Biochemist: The target is immunity protein 53 of a polymorphic toxin system, possibly a single domain of it: MTVWNLLDLDRALRQSWAADTCSPDNQDDWRPENPALGQCDITALLINDLLGGELMVGEVYLDGAQHGYHWWNRLPSGVELDLTREQFLRGETLSAIRRVVRPPGLRRRVEEYLLLRERVAARLGPLPEPAA

The starting nanobody, numbered sequentially along its chain, is: QVQLQESGGGLVQAGGSLRLSCKASGITLTLYQTTWYRQAPGKERELVALIAAKGVPLTVDSVKGRFTISRDNVQNTVYLEMNNLKPEDTAVYYCNAAHAVTRVQYWGQGTQVTVSS

The predicted pose of the binder on its target:
Amino acid sequence: MTVWNLLDLDRALRQSWAADTCSPDNQDDWRPENPALGQCDITALLINDLLGGELMVGEVYLDGAQHGYHWWNRLPSGVELDLTREQFLRGETLSAIRRVVRPPGLRRRVEEYLLLRERVAARLGPLPEPAA
Amino acid sequence: QVQLQESGGGLVQAGGSLRLSCKASGITLTLYQTTWYRQAPGKERELVALIAAKGVPLTVDSVKGRFTISRDNVQNTVYLEMNNLKPEDTAVYYCNAAHAVTRVQYWGQGTQVTVSS
Repeated sequence: MTVWNLLDLDRALRQSWAADTCSPDNQDDWRPENPALGQCDITALLINDLLGGELMVGEVYLDGAQHGYHWWNRLPSGVELDLTREQFLRGETLSAIRRVVRPPGLRRRVEEYLLLRERVAARLGPLPEPAA
Repeated sequence: QVQLQESGGGLVQAGGSLRLSCKASGITLTLYQTTWYRQAPGKERELVALIAAKGVPLTVDSVKGRFTISRDNVQNTVYLEMNNLKPEDTAVYYCNAAHAVTRVQYWGQGTQVTVSS
């Protein structure tokens, strides 16, 4: 397995995010200048498959209105990793933060996840198989 | 009982190399995320490298290309190979093991690395 550093993981993700991996609700707003837009859920799932730990979720608010959810990772040591937080350009805030036990498999955005995984593997080399 | 025993520290000239070892007893490191931290005098403890229970290695940017983390499952030992050492790498290096499911953590007592110019 290739030795990675955090910058290499971040760069691989940035170069892999595109409109076709962006969530459907955000696709019309996706631009190369904000590649992380609509990517947080599949990115958190990929990082969870690579490094283990827990998923984190928070409610995203802008100007008093909820604008969806944000997903990121908490590693077994308690270190948090949030490579898509940069998507929030307008002063969005998070509330109701909680940990989530990941259910087996994917029921939504499977195609986007697989595409992201494929692109990241092309840049970093073979990835370990996903957990059950 | 559970123990993490670090070894391999010492005094080395700048540009030199050291290999730190973290040998575990009482636990099986393939069930744990293993992390090397370091702490220089007067500074906060900082993460240097980790290896996930599944074996995915990761290093921080400040040691890119110089440090490599690996695991020997037969010896139940995690290594930190440190190359091209610089005086700013001088610190006590600590091994931490965090269980992938329960999050229970264990710490070694640390090993001193001193890099002279």

Structural biologist: All structures and shifts in binding here are computed predictions, with no measurement to confirm them.

Biochemist: What do Ala98→Leu and Ala100→Leu do in the nanobody's CDR3?

Structural biologist: Predicted affinity is far lower, so the starting design remains the current lead. Ala98 lies against the target's Pro76 and Ser77, while Ala100 only grazes Pro76. With the leucines, no reliable complex emerges. Crowding is plausible, though either swap could be responsible.

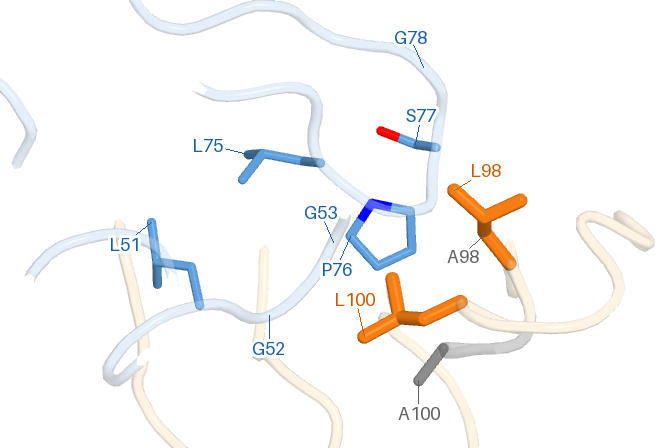
Ala98→Leu and Ala100→Leu overlaid on the starting pose near target Pro76 and Ser77, with old side chains gray, new ones orange and target residues blue. Only one of the repeated predictions is pictured each time, with dashes for its possible hydrogen bonds; the description keeps to bonds found in a majority of the models.

Biochemist: How about Gln33→Leu in CDR1 with Arg103→Phe in CDR3?

Structural biologist: This mutant is predicted to bind much more tightly and becomes the current lead. Leu33 gives up glutamine's hydrogen bond to target Ser77 but still touches Pro76. Arg103 also contacted Pro76, and Phe103 extends that to Gly53 and Glu54. Elsewhere, binder Leu47 gains contact with target Val79, and binder Pro57 meets Val3 and forms a backbone hydrogen bond with Trp4. Nonpolar groups probably suit the proline ring, but I can't divide the credit between the swaps.

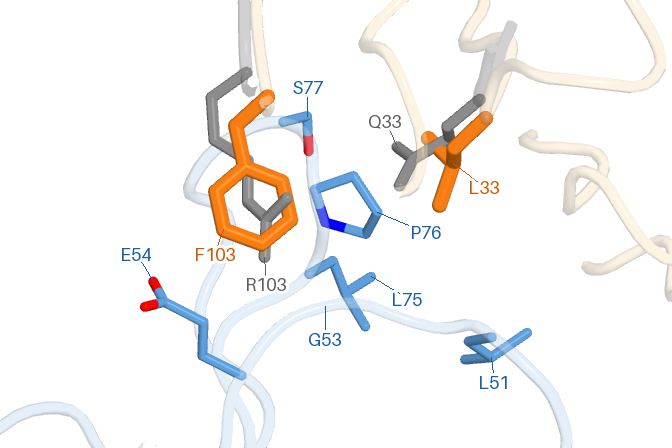
Gln33→Leu and Arg103→Phe beside target Gly53, Glu54, Pro76 and Ser77.

Biochemist: And Leu33→Ala on that background?

Structural biologist: It ranks worse than the current lead. Alanine still reaches target Pro76, and binder Tyr37 picks up contacts with Ser77 and Val79. However, binder Pro57 loses its hold on Val3 and Trp4, and binder Leu58 parts from Leu9. The smaller side chain may let the nanobody settle differently, at CDR2's expense.

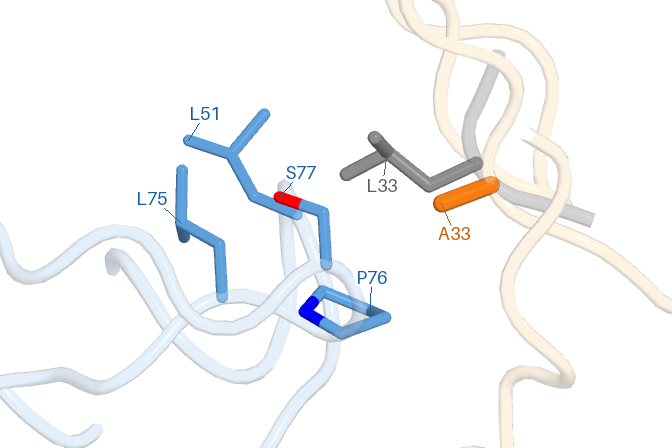
Leu33→Ala near target Leu51, Leu75, Pro76 and Ser77.

Biochemist: What happens with Leu58→Phe in CDR2?

Structural biologist: The predicted effect is strongly negative. Leu58 nestles among the target's Trp4, Asn5 and Leu9, whereas the phenylalanine mutant cannot be placed with confidence. Both side chains are hydrophobic, so I suspect the rigid ring is the wrong shape for that space.

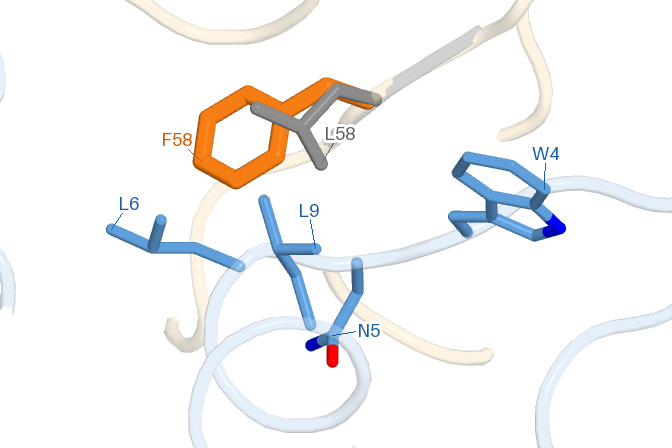
Leu58→Phe superimposed on the lead's pose beside target Trp4, Asn5 and Leu9.

Biochemist: What about Lys54→Tyr with Leu58→Lys, both in CDR2?

Structural biologist: The pair scores far below the current lead. Lys54 hydrogen-bonds to the backbone of target Asp49 and Glu129 and rests against Pro128. Tyrosine lacks its flexible, charged reach, while Lys58 would bring a charge to a largely nonpolar spot. Either could hurt, and there is no dependable structure to tell them apart.

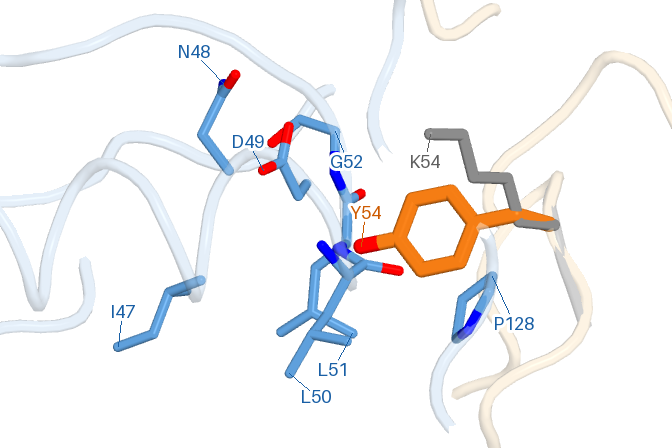
Lys54→Tyr laid onto the lead's pose near target Asp49 and Pro128.

Biochemist: And Leu50→Gly, also in CDR2?

Structural biologist: It is predicted to bind much more weakly, with no well-defined docking. The nanobody's Leu50 only brushes target Leu51 and Leu75, so direct contacts hardly explain this. Perhaps the leucine supports CDR2's own shape, which glycine would loosen.

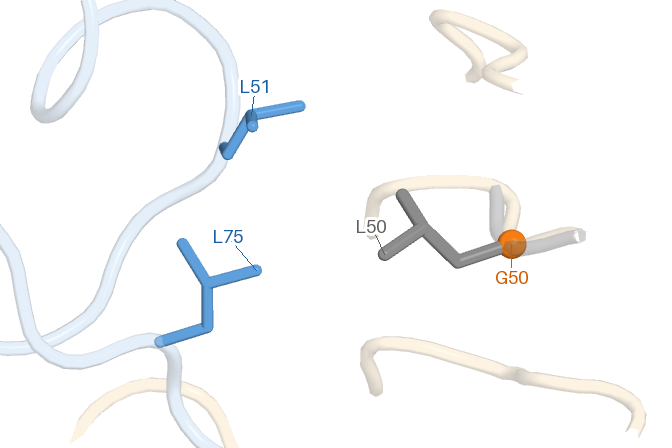
Leu50→Gly shown on the lead's pose beside target Leu51 and Leu75.

Biochemist: How does Thr59→Phe in CDR2 fare alongside Phe103→Leu?

Structural biologist: It ranks far worse, and its placement is uncertain. Thr59 pairs its backbone with target Trp4 and Leu6, an arrangement a bulky ring could disturb. Leucine at 103 would also offer Gly53, Glu54 and Pro76 less surface than phenylalanine does. Neither swap can be singled out.

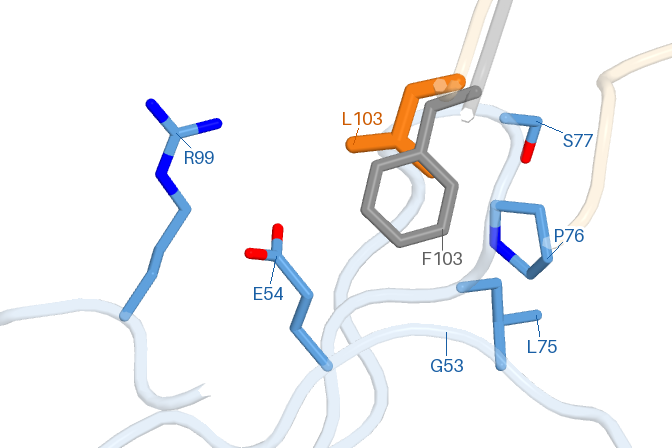
Phe103→Leu overlaid on the lead's pose near target Gly53, Glu54 and Pro76.

Biochemist: And Leu33→Met with Phe103→Gly?

Structural biologist: Predicted affinity is lower than the current lead's. Met33 keeps the contact with target Pro76 and also reaches Leu51 and Leu75. Gly103 loses Gly53 and Glu54 and scarcely meets Pro76. Losing the ring may outweigh methionine's extra reach, but the pair doesn't reveal what methionine would do alone.

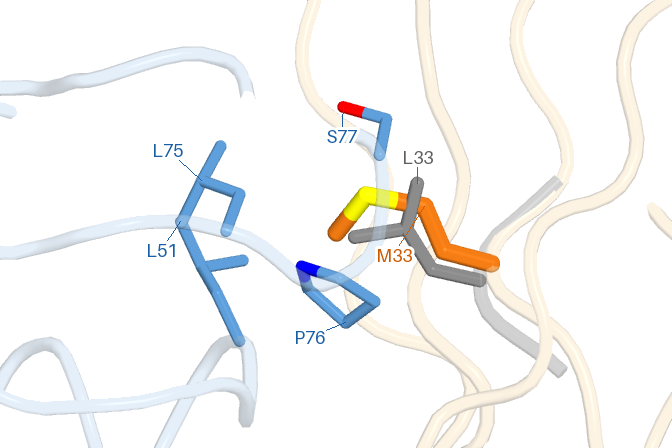
Leu33→Met beside target Leu51, Leu75 and Pro76.

Biochemist: What does Leu58→Ile do?

Structural biologist: The mutant scores far below the current lead and yields no trustworthy complex. Isoleucine matches leucine in size and greasiness but branches closer to the backbone. That suggests the fit against target Trp4, Asn5 and Leu9 depends on precise shape, or that CDR2's own conformation does.

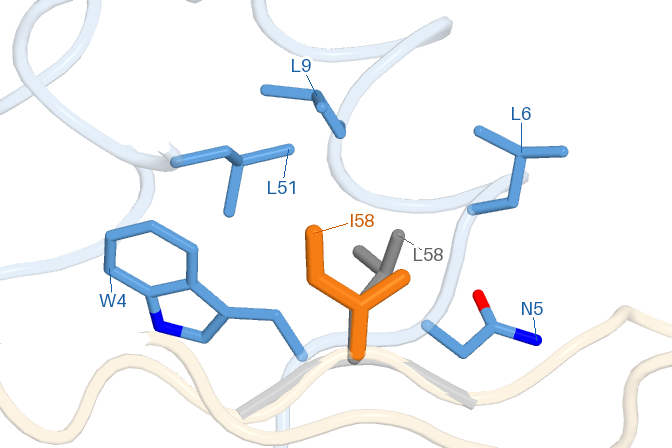
Leu58→Ile placed on the lead's pose among target Trp4, Asn5 and Leu9.

Biochemist: How about Thr59→Arg?

Structural biologist: Its predicted effect is heavily negative, leaving the binding geometry unresolved. Thr59's hydrogen bonds to target Trp4 and Leu6 use backbone atoms, which arginine also has, so those contacts alone don't explain it. Threonine favors an extended backbone and takes little room, and either property might help the chains lie together.

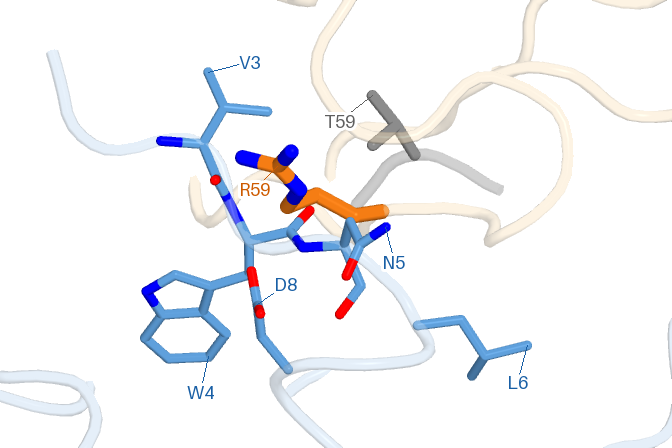
Thr59→Arg superimposed on the lead's pose near target Trp4, Asn5 and Leu6.

Biochemist: What of Leu58→Tyr with Phe103→Tyr?

Structural biologist: Together they are predicted to bind far more weakly, without a credible docked arrangement. Tyr58 would put a ring beside target Trp4 and Leu9, where phenylalanine alone already fares poorly. That could account for the drop, so the effect of adding a hydroxyl at 103, near Gly53, Glu54 and Pro76, stays unknown.

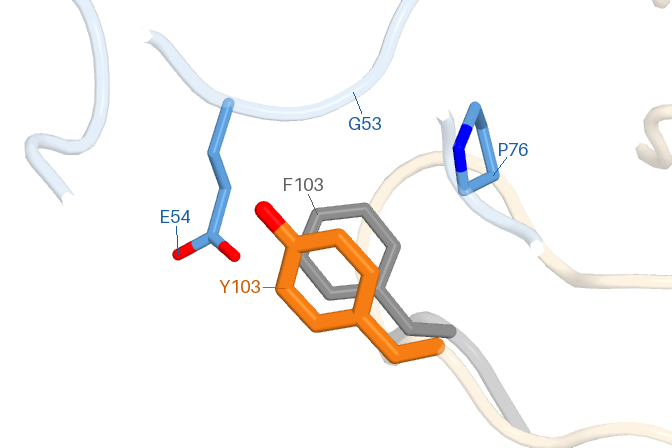
Phe103→Tyr laid onto the lead's pose beside target Gly53, Glu54 and Pro76.

Biochemist: And Leu58→Asn with Gln105→Met in CDR3?

Structural biologist: This mutant ranks much worse, and I can't say where it would sit. Asparagine branches like leucine but would present a polar amide to target Trp4 and Leu9. Gln105 touches target Ser77 and hydrogen-bonds to its backbone, a bond methionine's side chain cannot donate. Both changes may contribute.

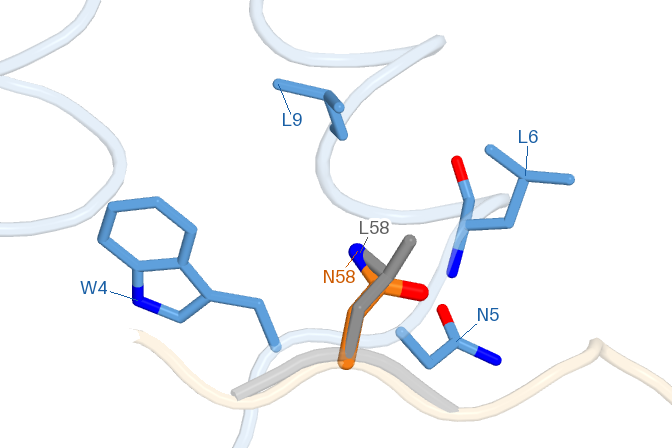
Leu58→Asn shown on the lead's pose near target Trp4, Asn5 and Leu9.

Biochemist: What comes of Ala52→Phe and Pro57→Tyr in CDR2?

Structural biologist: Predicted affinity is much lower, with no convincing interface. Ala52 sits against target Leu51, while Pro57 touches Val3 and bonds through its backbone to Trp4. Large rings may not fit where these compact residues lie, though just one of them could be the problem.

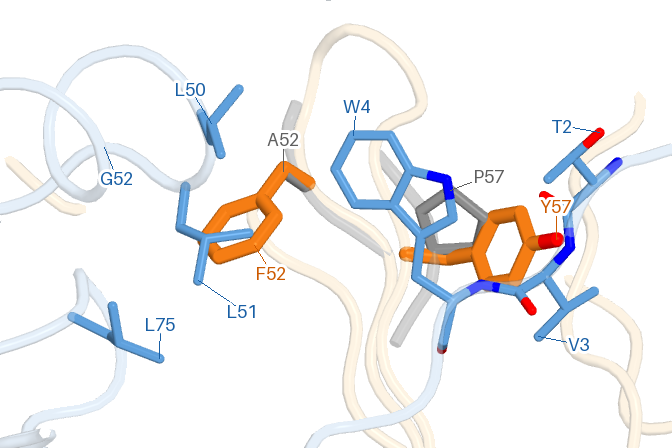
Ala52→Phe and Pro57→Tyr overlaid on the lead's pose near target Val3, Trp4 and Leu51.

Biochemist: And Phe103→Asp?

Structural biologist: It scores far below the current lead, and its orientation on the target is unclear. Aspartate removes the broad face covering Gly53, Glu54 and Pro76 and would put a negative charge near Glu54. Lost packing and repulsion are both likely costs.

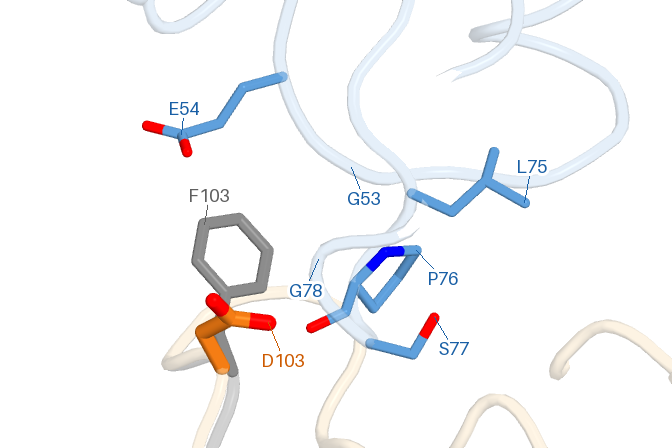
Phe103→Asp placed on the lead's pose beside target Gly53, Glu54 and Pro76.

Biochemist: What does Pro57→Gly do?

Structural biologist: It is predicted to bind more tightly and becomes the current lead. Gly57 keeps the backbone hydrogen bond to target Trp4 but gives up proline's contact with Val3, and binder Thr68 loses Val3 too. Those losses don't explain a gain. Possibly, freedom from the proline ring lets the backbone lie more comfortably along the target.

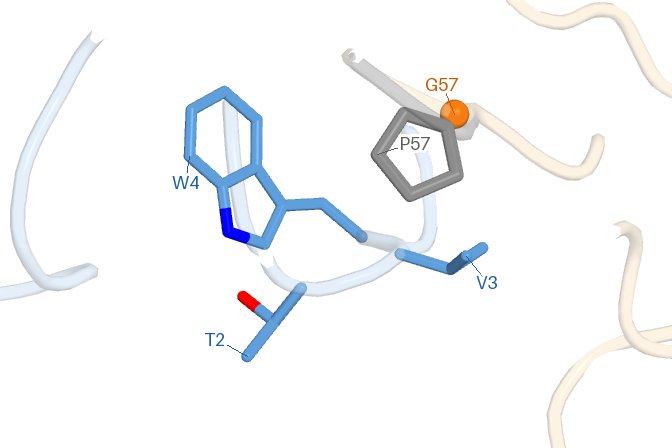
Pro57→Gly beside target Thr2, Val3 and Trp4.

Biochemist: Which design comes out best overall?

Structural biologist: The one carrying Gln33→Leu, Pro57→Gly and Arg103→Phe. Its predicted affinity is far higher than the starting design's, and its interface is modelled with confidence: QVQLQESGGGLVQAGGSLRLSCKASGITLTLYLTTWYRQAPGKERELVALIAAKGVGLTVDSVKGRFTISRDNVQNTVYLEMNNLKPEDTAVYYCNAAHAVTFVQYWGQGTQVTVSS

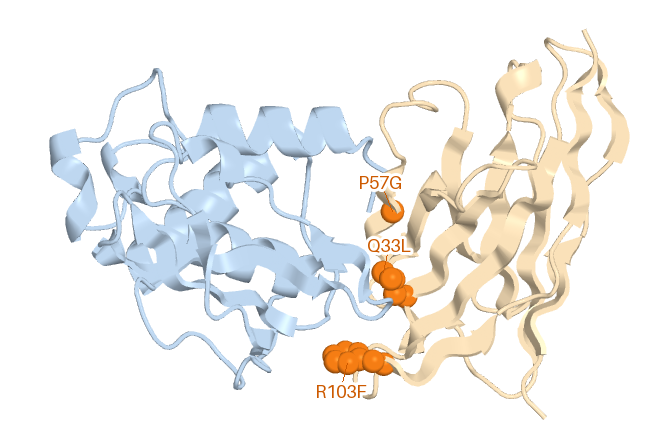
The final complex, with the target pale blue, the nanobody pale orange and side chains that differ from the start as orange spheres.

Biochemist: So what does this target want from a binder?

Structural biologist: The predictions favor a close fit at two patches. At the target's N-terminus, binder Gly57 and Thr59 pair their backbones with Trp4 and Leu6. On either side of Gly57, Val56 and Leu58 supply nonpolar contact with Trp4 and Leu51. Leucine is preferred at 58, even over isoleucine or phenylalanine. Binder Lys54's bonds to the Asp49 and Glu129 backbone and Lys64's salt bridge to Asp8 also feature, though neither is tested alone.

Around target Pro76, the favored combination is leucine at binder position 33 and phenylalanine at 103, with Ala98 close by and Gln105 bonding to Ser77.

The predictions argue against alanine at 33, glycine at 50, arginine at 59 and aspartate at 103. They also disfavor added bulk at 52 and 57, or at 98 and 100, although that evidence comes only from paired swaps.